Nanobody variants against the Exoi3 protein

The target is the Exoi3 protein from Hyphomicrobiales: MRRNALPALFAALVIVHGSAEAADYSGRARVIDGDTISIRNQRIRIAAIDACERDQTGLKDGKVWRCGVAARSYLGKMVDGQHLRCNIIDRDQYRRLVGQCFIGDVDIGLAMVKAGLAEAMLRYLPTTNSISEVEYGQAENRARDNGFGMWSAEIESPHVYRRSKSSGNQ

The starting binder is a nanobody (VHH): EVQLVESGGGLVQPGRSLTLSCAASGFTLSNYVMGWYRQAPGKQRELVAAIINGVTVLADSVKGRFTISRDNAKNSIYLQMNSLRPEDTALYYCAARPRDDPRVKYWGQGTQVTVSS

The predicted pose of the binder on its target:
């Protein structure tokens, strides 16, 4: 006894289109400057921090201090030969990714803030990001209180330096 | 066989110090990112300290009080814990992660640290 074909009842397929998931972007990094890396030729802005510009300097103990070089060197030493995992949370208008990057469980942006080699800067991030403003703020305050890195130097904030340089170039 | 063996935990009064040790066998310590984690009752395990290419990274709650170090000749890492507080009470784990892997590959069994009057 053969059964007939299934009834021709089409249930509408409801496709739930999820929002684009924040994608992990992983690999070894080349350091561009104190808050920018490249993984597999994709530039990634390290989220939530602002480091001295590459050519930025200040005064530390009465001597010229190359804060941009110091920030880049610290990040470079930390990431050398390491596998990074970046949680991408945004994309800028120039197709640069913005992400929170990790070596294992170590948040490298937070490590830069703890070392006094970057300022915390969360105000321009998407509101759905999981980066703790409290944690970054406390890390910055502790670095400031202990005089780490830029907090024992006379420098312009990286934001102010960037604006002054841009105005001078125009 | 790979083993990570922690030692040096115990009961101490607030404000005192302890040194934790982690001896590695079955692998060369220098090929791994080494770290200390802790887990308090009812809480998630958290990173306390790590050494990455000679750069030490400490959790904010222990910065200024704890120091991580490595002795490649003894194939060991250490956690110096000063000015201990009741909130440092936890089971402390040594962990090893290969450089090319985002995941911890080896965990120790843990050593208990209890800080109380």
């Amino acid at each position: 006894m053969r059964r007939n074909a299934l009834p021709a009842l089409f249930a509408a397929l409801v496709i739930v289109h999820g929002s684009a998931e924040a994608a992990d972007y992983s690999g070894r990094a080349r350091v561009i400057d104190g808050d920018t890396i490249s993984i597999r030729n994709q530039r990634i802005r390290i989220a939530a921090i602002d480091a001295c510009e590459r050519d930025q300097t200040g005064l530390k103990d009465g001597k010229v201090w190359r804060c941009g070089v110091a920030a880049r060197s610290y990040l470079g030493k930390m990431v050398d030969g390491q596998h990074l995992r970046c949680n991408i949370i945004d994309r800028d208008q120039y197709r640069r990714l913005v992400g929170q990057c990790f070596i294992g469980d170590v948040d490298i942006g937070l490590a830069m803030v703890k070392a006094g080699l970057a300022e915390a800067m969360l105000r321009y991030l998407p509101t759905t990001n999981s980066i703790s403003e409290v944690e970054y703020g406390q890390a910055e305050n502790r670095a400031r209180d202990n005089g780490f890195g830029m907090w024992s130097a006379e420098i312009e904030s990286p934001h102010v330096y960037r604006r002054s340089k841009s105005s001078g170039n125009q | 066989e790979v083993q990570l063996v922690e030692s040096g935990g115990g009961l101490v009064q607030p404000g005192r110090s302890l040194t934790l040790s982690c001896a590695a066998s079955g692998f060369t310590l220098s090929n791994y990112v080494m770290g200390w984690y802790r887990q308090a009752p009812g809480k998630q395990r958290e990173l306390v300290a790590a050494i990455i290419n000679g750069v030490t990274v400490l959790a904010d709650s222990v910065k200024g009080r704890f120091t991580i170090s490595r002795d490649n000749a003894k194939n060991s890492i250490y956690l110096q814990m000063n000015s201990l507080r009741p909130e440092d009470t936890a089971l402390y784990y040594c962990a090893a992660r290969p450089r090319d892997d985002p995941r911890v590959k080896y965990w120790g069994q843990g050593t208990q640290v209890t800080v109380s009057s």

Numbering runs sequentially along each chain, without an antibody scheme. The target site combines helical residues, including Tyr74, Lys77, Met78 and Lys114, with loop stretches spanning Asp80 to His83 and Ile103 to Asp107. The binder's CDR2 loop reaches both helices and loops, its CDR3 lies along the loops, and its framework residues Tyr37 and Leu47 meet target Asp105.

All structures and outcomes here are computed predictions, untested by experiment. Each candidate edits the baseline, meaning the best binder so far.

1. Gly54Thr changes a CDR2 residue with no steady target contact. Carrying it, the modelled complex appears far less stable than the baseline. No reliable pose emerges. Lost contacts cannot explain this, but glycine may permit a backbone turn that threonine resists.

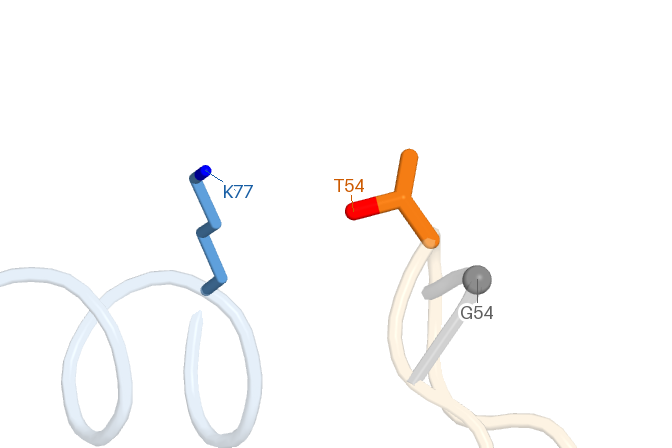
Gly54Thr near target Lys77, with the old residue gray, the new side chain orange and target residues blue. Here and below, any dashes link polar atoms that lie close in one sampled model; only those that persist from model to model count as bonds in the text.

2. Ile52Tyr and Pro102Asn replace a CDR2 residue resting against target Gln82, Ile103 and Val106, and a CDR3 residue touching target His83. Predicted binding is far looser than the baseline's, with no dependable placement. Tyrosine may crowd the site, or losing proline may slacken CDR3.

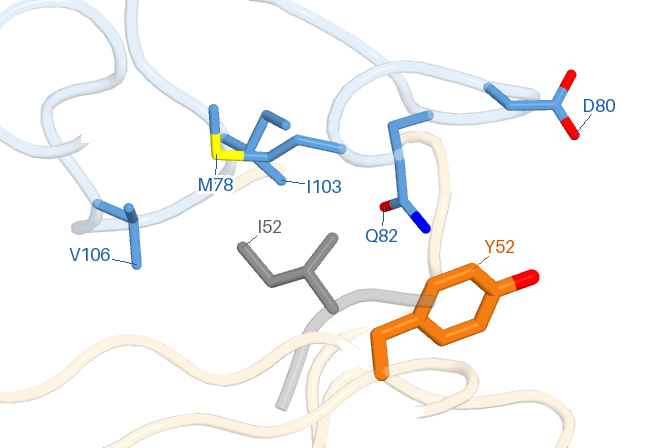
Ile52Tyr, overlaid on the baseline pose, among target Gln82, Ile103 and Val106.

3. Arg97Glu and Pro102Asp put two acids in CDR3. Arg97 hydrogen-bonds to target Gln82 and touches target Ile103 and Gly104, while Pro102 meets target His83. According to the prediction, this candidate binds far worse. Its position is uncertain; repulsion from target Asp105 is one possible cause.

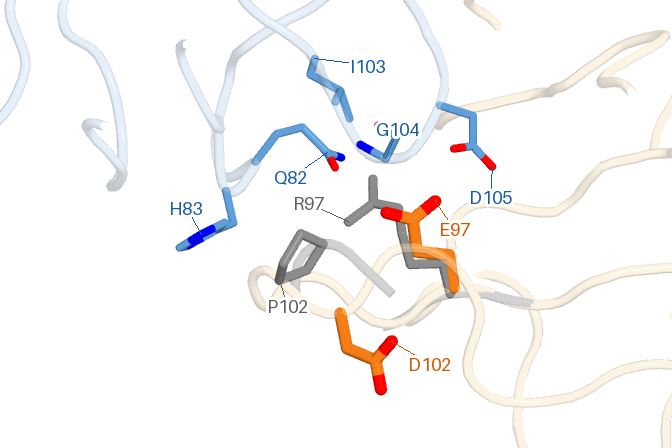
Arg97Glu and Pro102Asp, overlaid on the baseline pose, near target Gln82, His83 and Asp105.

4. Asn53Gln lengthens a CDR2 residue that hydrogen-bonds to target Gln82 and the target backbone at Lys77, Met78 and Asp80. It produces much weaker predicted binding and no settled pose. The amide survives, so the network probably depends on asparagine's exact reach.

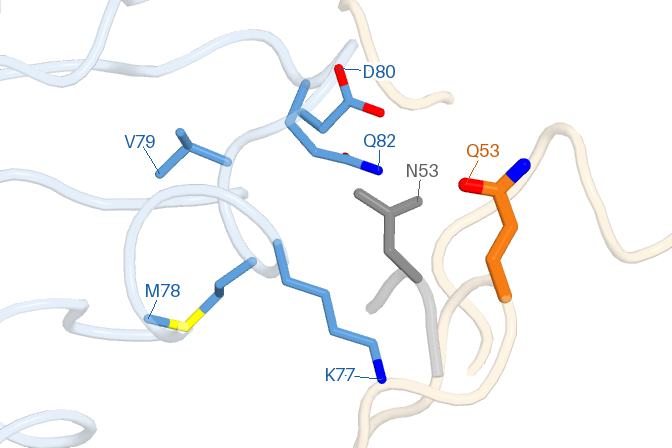
Asn53Gln, overlaid on the baseline pose, beside target Lys77, Met78, Asp80 and Gln82.

5. Ile52Val shortens the side chain against target Gln82, Ile103 and Val106, while Val55Asp charges the one against target Tyr74 and Lys77. Binding is expected to fall sharply, and the binder cannot be placed reliably. Either edit could erode nonpolar packing.

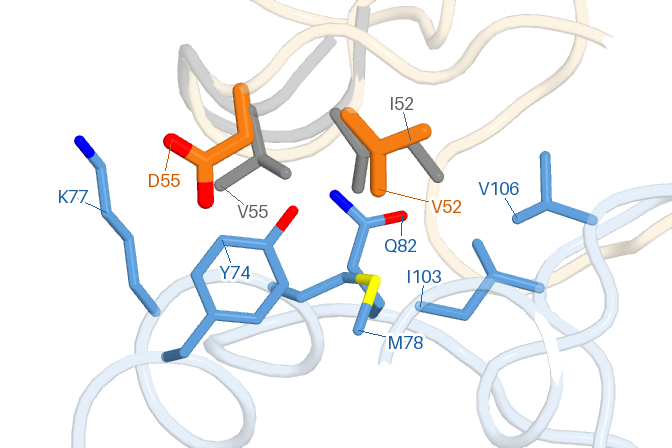
Ile52Val and Val55Asp, overlaid on the baseline pose, near target Tyr74, Lys77 and Ile103.

6. Val57Ile enlarges a CDR2 residue lying against target Val106. Grafting it onto the baseline greatly loosens the predicted grip, leaving no trustworthy pose. There may be too little room for another carbon.

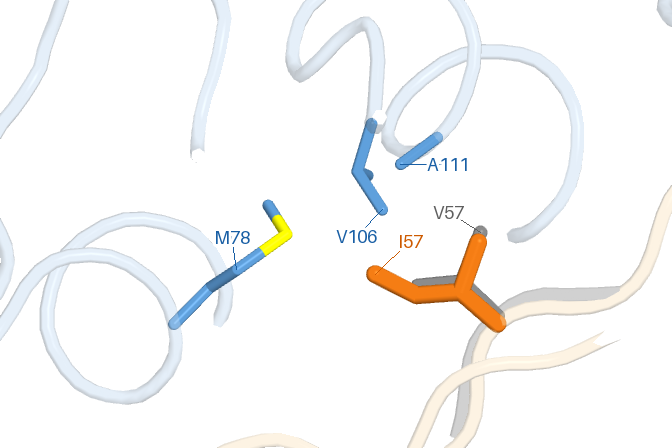
Val57Ile, overlaid on the baseline pose, among target Met78, Val106 and Ala111.

7. Ile52Tyr and Pro102Ser alter the isoleucine against target Gln82, Ile103 and Val106 and the proline against target His83. With both, the modelled complex appears far less stable, and its geometry is unresolved. As in candidate 2, added bulk or lost rigidity could be responsible.

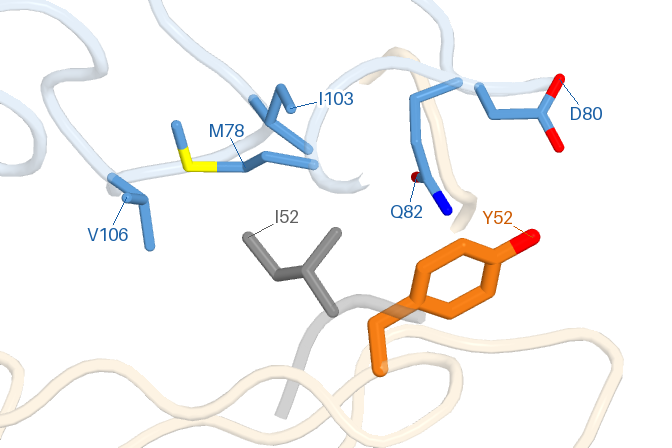
Ile52Tyr, overlaid on the baseline pose, near target Met78, Gln82 and Ile103.

8. Asp100Ser removes a CDR3 charge that only grazes target His83. The computed result is a far looser binder with no clear placement. So faint a contact does not explain the loss.

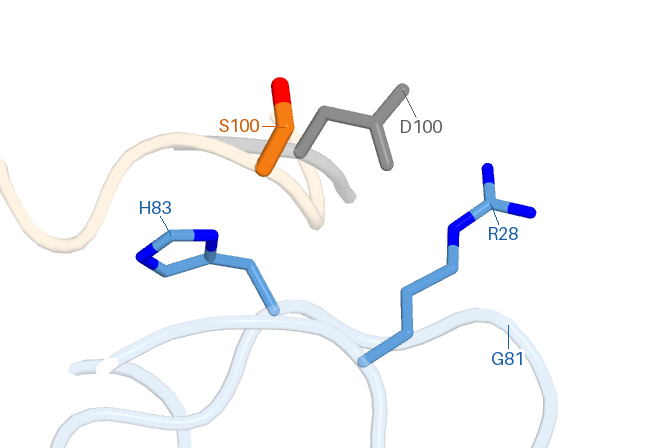
Asp100Ser, overlaid on the baseline pose, near target Arg28, Gly81 and His83.

9. Leu58Glu and Arg99Lys change residues whose backbones hydrogen-bond to target Lys114 and His83, respectively. This candidate is predicted to bind better and becomes the baseline. Both bonds persist and Lys99 now leans on target Gln82, although binder Lys63 loses its bond to the backbone of target Lys114. The new packing may help, as may an acid near that target lysine.

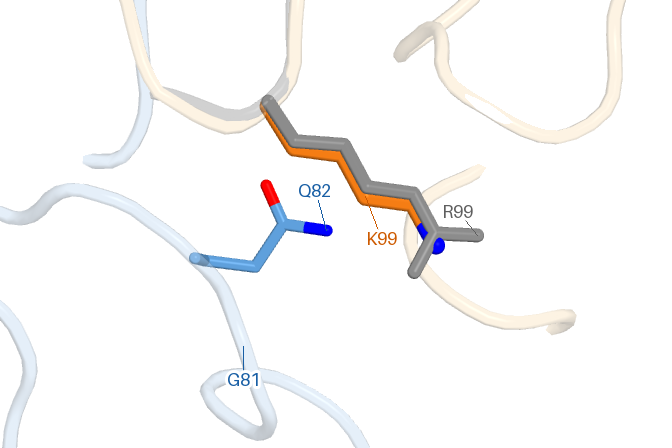
Arg99Lys beside target Gly81 and Gln82.

10. Arg97Thr and Val104Asn edit CDR3, where Arg97 now rests on target Gly104 and binder Val104 has no steady target contact. Together they produce tighter predicted binding, and both are kept. Thr97 only brushes target Gly104, and Asn104 finds no lasting target partner. The benefit may be indirect: binder Val57 gains packing against target Ala111, and binder Lys105 forms a salt bridge with target Asp105.

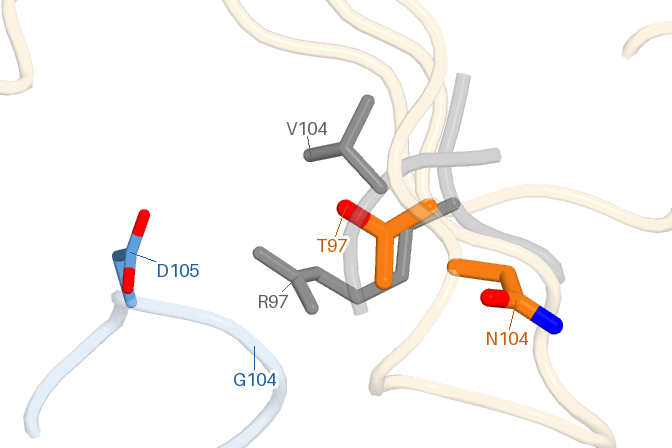
Arg97Thr and Val104Asn near target Gly104 and Asp105.

11. Ile52Arg replaces the side chain now nestled among target Met78, Gln82, Ile103 and Val106, while Asn53Gly removes the amide bonded to target Lys77, Met78, Asp80 and Gln82. Binding is expected to drop steeply. No credible pose remains, plausibly because packing and hydrogen bonding are disrupted together.

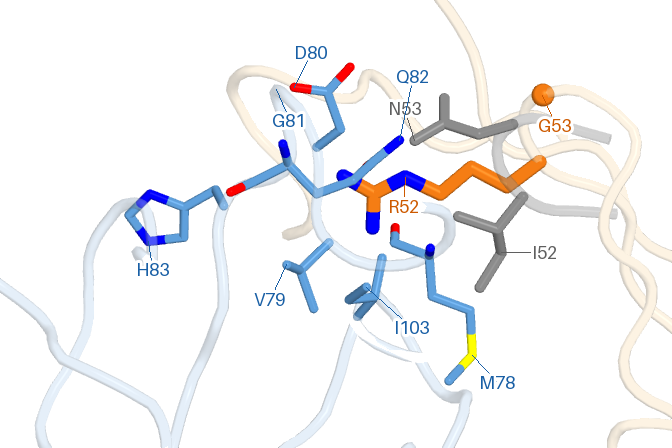
Ile52Arg and Asn53Gly, overlaid on the baseline pose, near target Met78, Asp80 and Gln82.

12. Val55Ile and Lys99Ile change a valine touching target Tyr74, Lys77 and Met78 and a lysine touching target Gln82. Grafting them onto the baseline improves its predicted grip, so both carry forward. Each keeps its partners, while binder Asp60 stops touching target Arg142. Isoleucine may fit one or both surfaces more snugly.

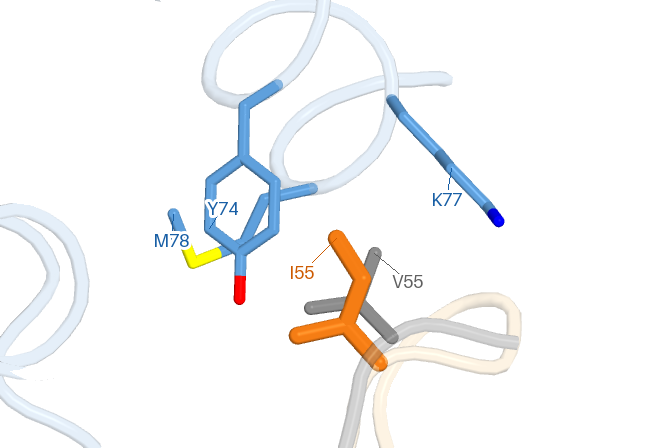
Val55Ile against target Tyr74, Lys77 and Met78.

13. Asn53Glu substitutes an acid for the amide bonded to target Gln82 and the nearby target backbone. Carrying it, the modelled complex appears far less stable. The binder adopts a different pose, with Glu53 against target Tyr74 and Lys77 and salt-bridged to the latter. Glutamate cannot donate side-chain hydrogen bonds to backbone carbonyls, which probably helps undo the original network.

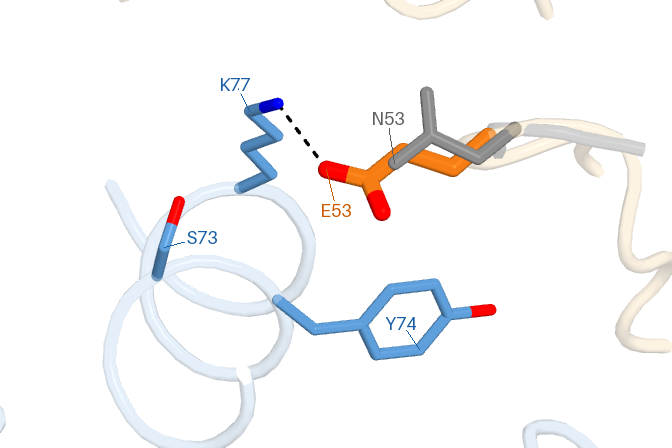
Asn53Glu near target Ser73, Tyr74 and Lys77, with the baseline binder overlaid on the candidate's pose.

14. Ile52Val trims the contact with target Met78, Gln82, Ile103 and Val106, and Asp100Tyr replaces an acid now salt-bridged to target Arg28. Predicted binding is far looser. Val52 no longer reaches target Met78, while Tyr100 hydrogen-bonds to target Arg28 and lies against target His83. Binder Asn53 and Asp60 gain packing on target Gln82 and Arg142, respectively, but binder Leu47 leaves target Asp105. The lost packing or salt bridge may outweigh the gains.

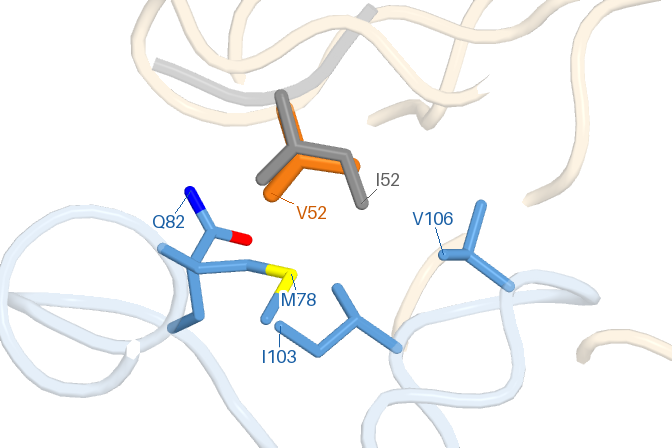
Ile52Val among target Met78, Gln82, Ile103 and Val106.

15. Ala59Tyr enlarges a CDR2 residue that scarcely reaches target Lys114. According to the prediction, this candidate binds better, and it becomes the baseline. Tyr59 settles against that lysine, probably by covering its hydrocarbon stem with the aromatic ring.

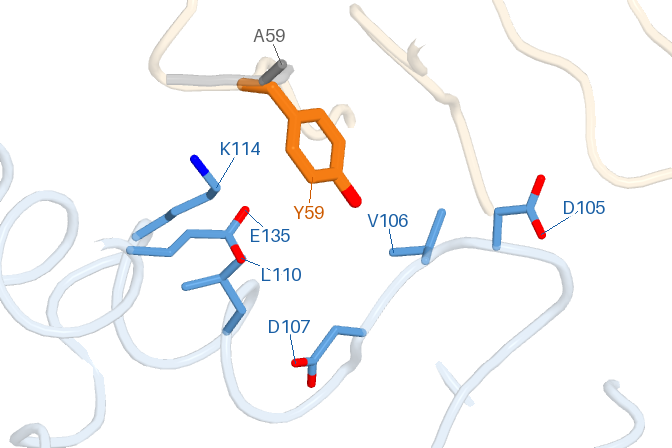
Ala59Tyr near target Asp107, Leu110, Lys114 and Glu135.

16. Ile52Ser puts a small polar residue where isoleucine meets target Met78, Gln82, Ile103 and Val106. It produces much weaker predicted binding, without a reliable pose. Serine probably leaves this largely nonpolar patch unfilled.

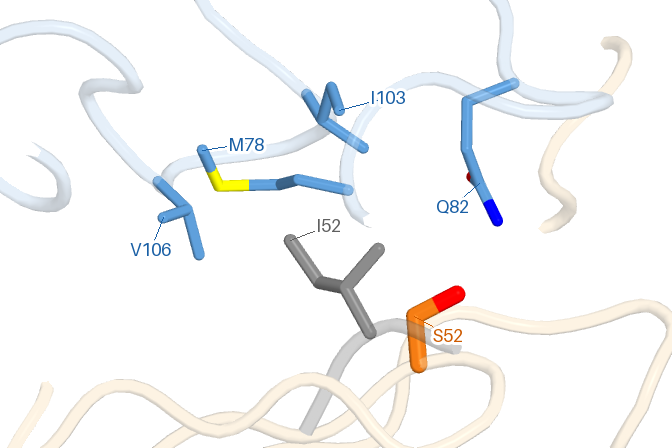
Ile52Ser, overlaid on the baseline pose, among target Met78, Gln82, Ile103 and Val106.

17. Ile52Thr alters the residue on that same patch, and Tyr59Asp removes the ring against target Lys114. Binding is expected to decrease greatly, and the placement is uncertain. Threonine keeps isoleucine's branching but is smaller and polar, so either edit could cost packing.

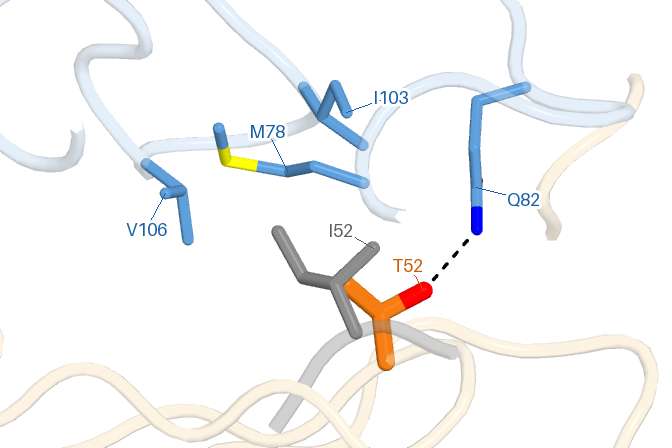
Ile52Thr among target Met78, Gln82, Ile103 and Val106.

18. Ile52Tyr, this time alone, replaces the contact with target Met78, Gln82, Ile103 and Val106. Grafting it onto the baseline greatly loosens the predicted grip, and no dependable pose results. Taken with serine, this suggests that the patch needs both a particular size and a nonpolar surface.

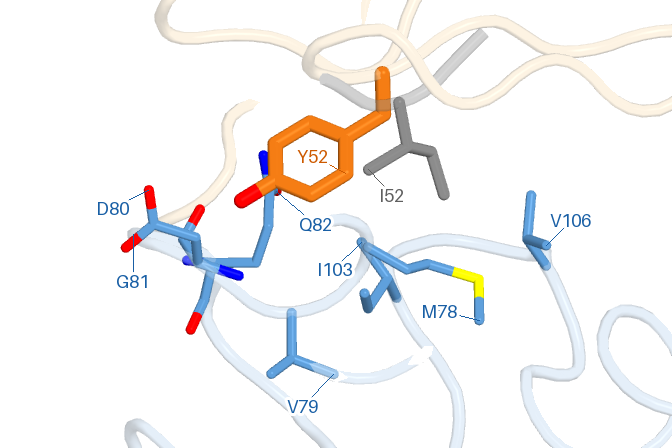
Ile52Tyr, overlaid on the baseline pose, among target Met78, Gln82, Ile103 and Val106.

The best design is candidate 15, which carries Val55Ile, Leu58Glu, Ala59Tyr, Arg97Thr, Arg99Ile and Val104Asn. It is predicted to bind far better than the start, with a confidently modelled interface.

Its sequence is: EVQLVESGGGLVQPGRSLTLSCAASGFTLSNYVMGWYRQAPGKQRELVAAIINGITVEYDSVKGRFTISRDNAKNSIYLQMNSLRPEDTALYYCAATPIDDPRNKYWGQGTQVTVSS

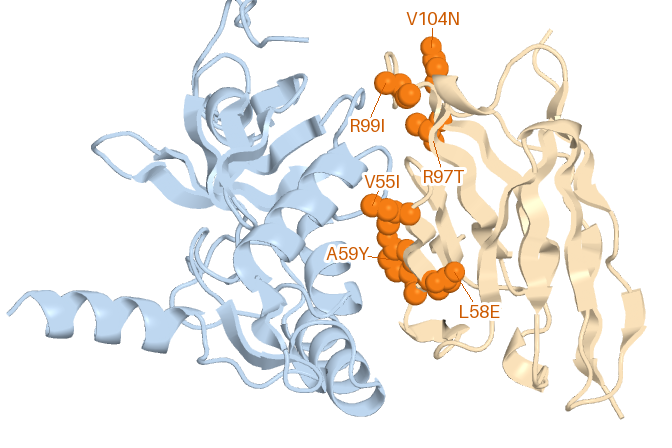
The final complex, with the target pale blue, the binder pale orange and side chains that differ from the start as orange spheres.

Against this target, the predictions favor an interface centred on CDR2. Binder Ile52 fills the patch formed by target Met78, Gln82, Ile103 and Val106, and binder Asn53 offers a short amide to the target backbone. Around them, the favored binder has glycine at 54, a compact valine at 57 and a tyrosine at 59 against target Lys114. Nonpolar Ile55 and Ile99, acidic Glu58, and polar Thr97 and Asn104 are supported only through paired edits. Binder Tyr37, Leu47 and Lys105 engage target Asp105, while binder Pro102 meets target His83.

The predictions argue against bulky or small polar residues at binder position 52, longer side chains at 53, and extra bulk at 54 or 57. They also favor keeping binder Asp100, and, less certainly, Pro102, which is never changed alone.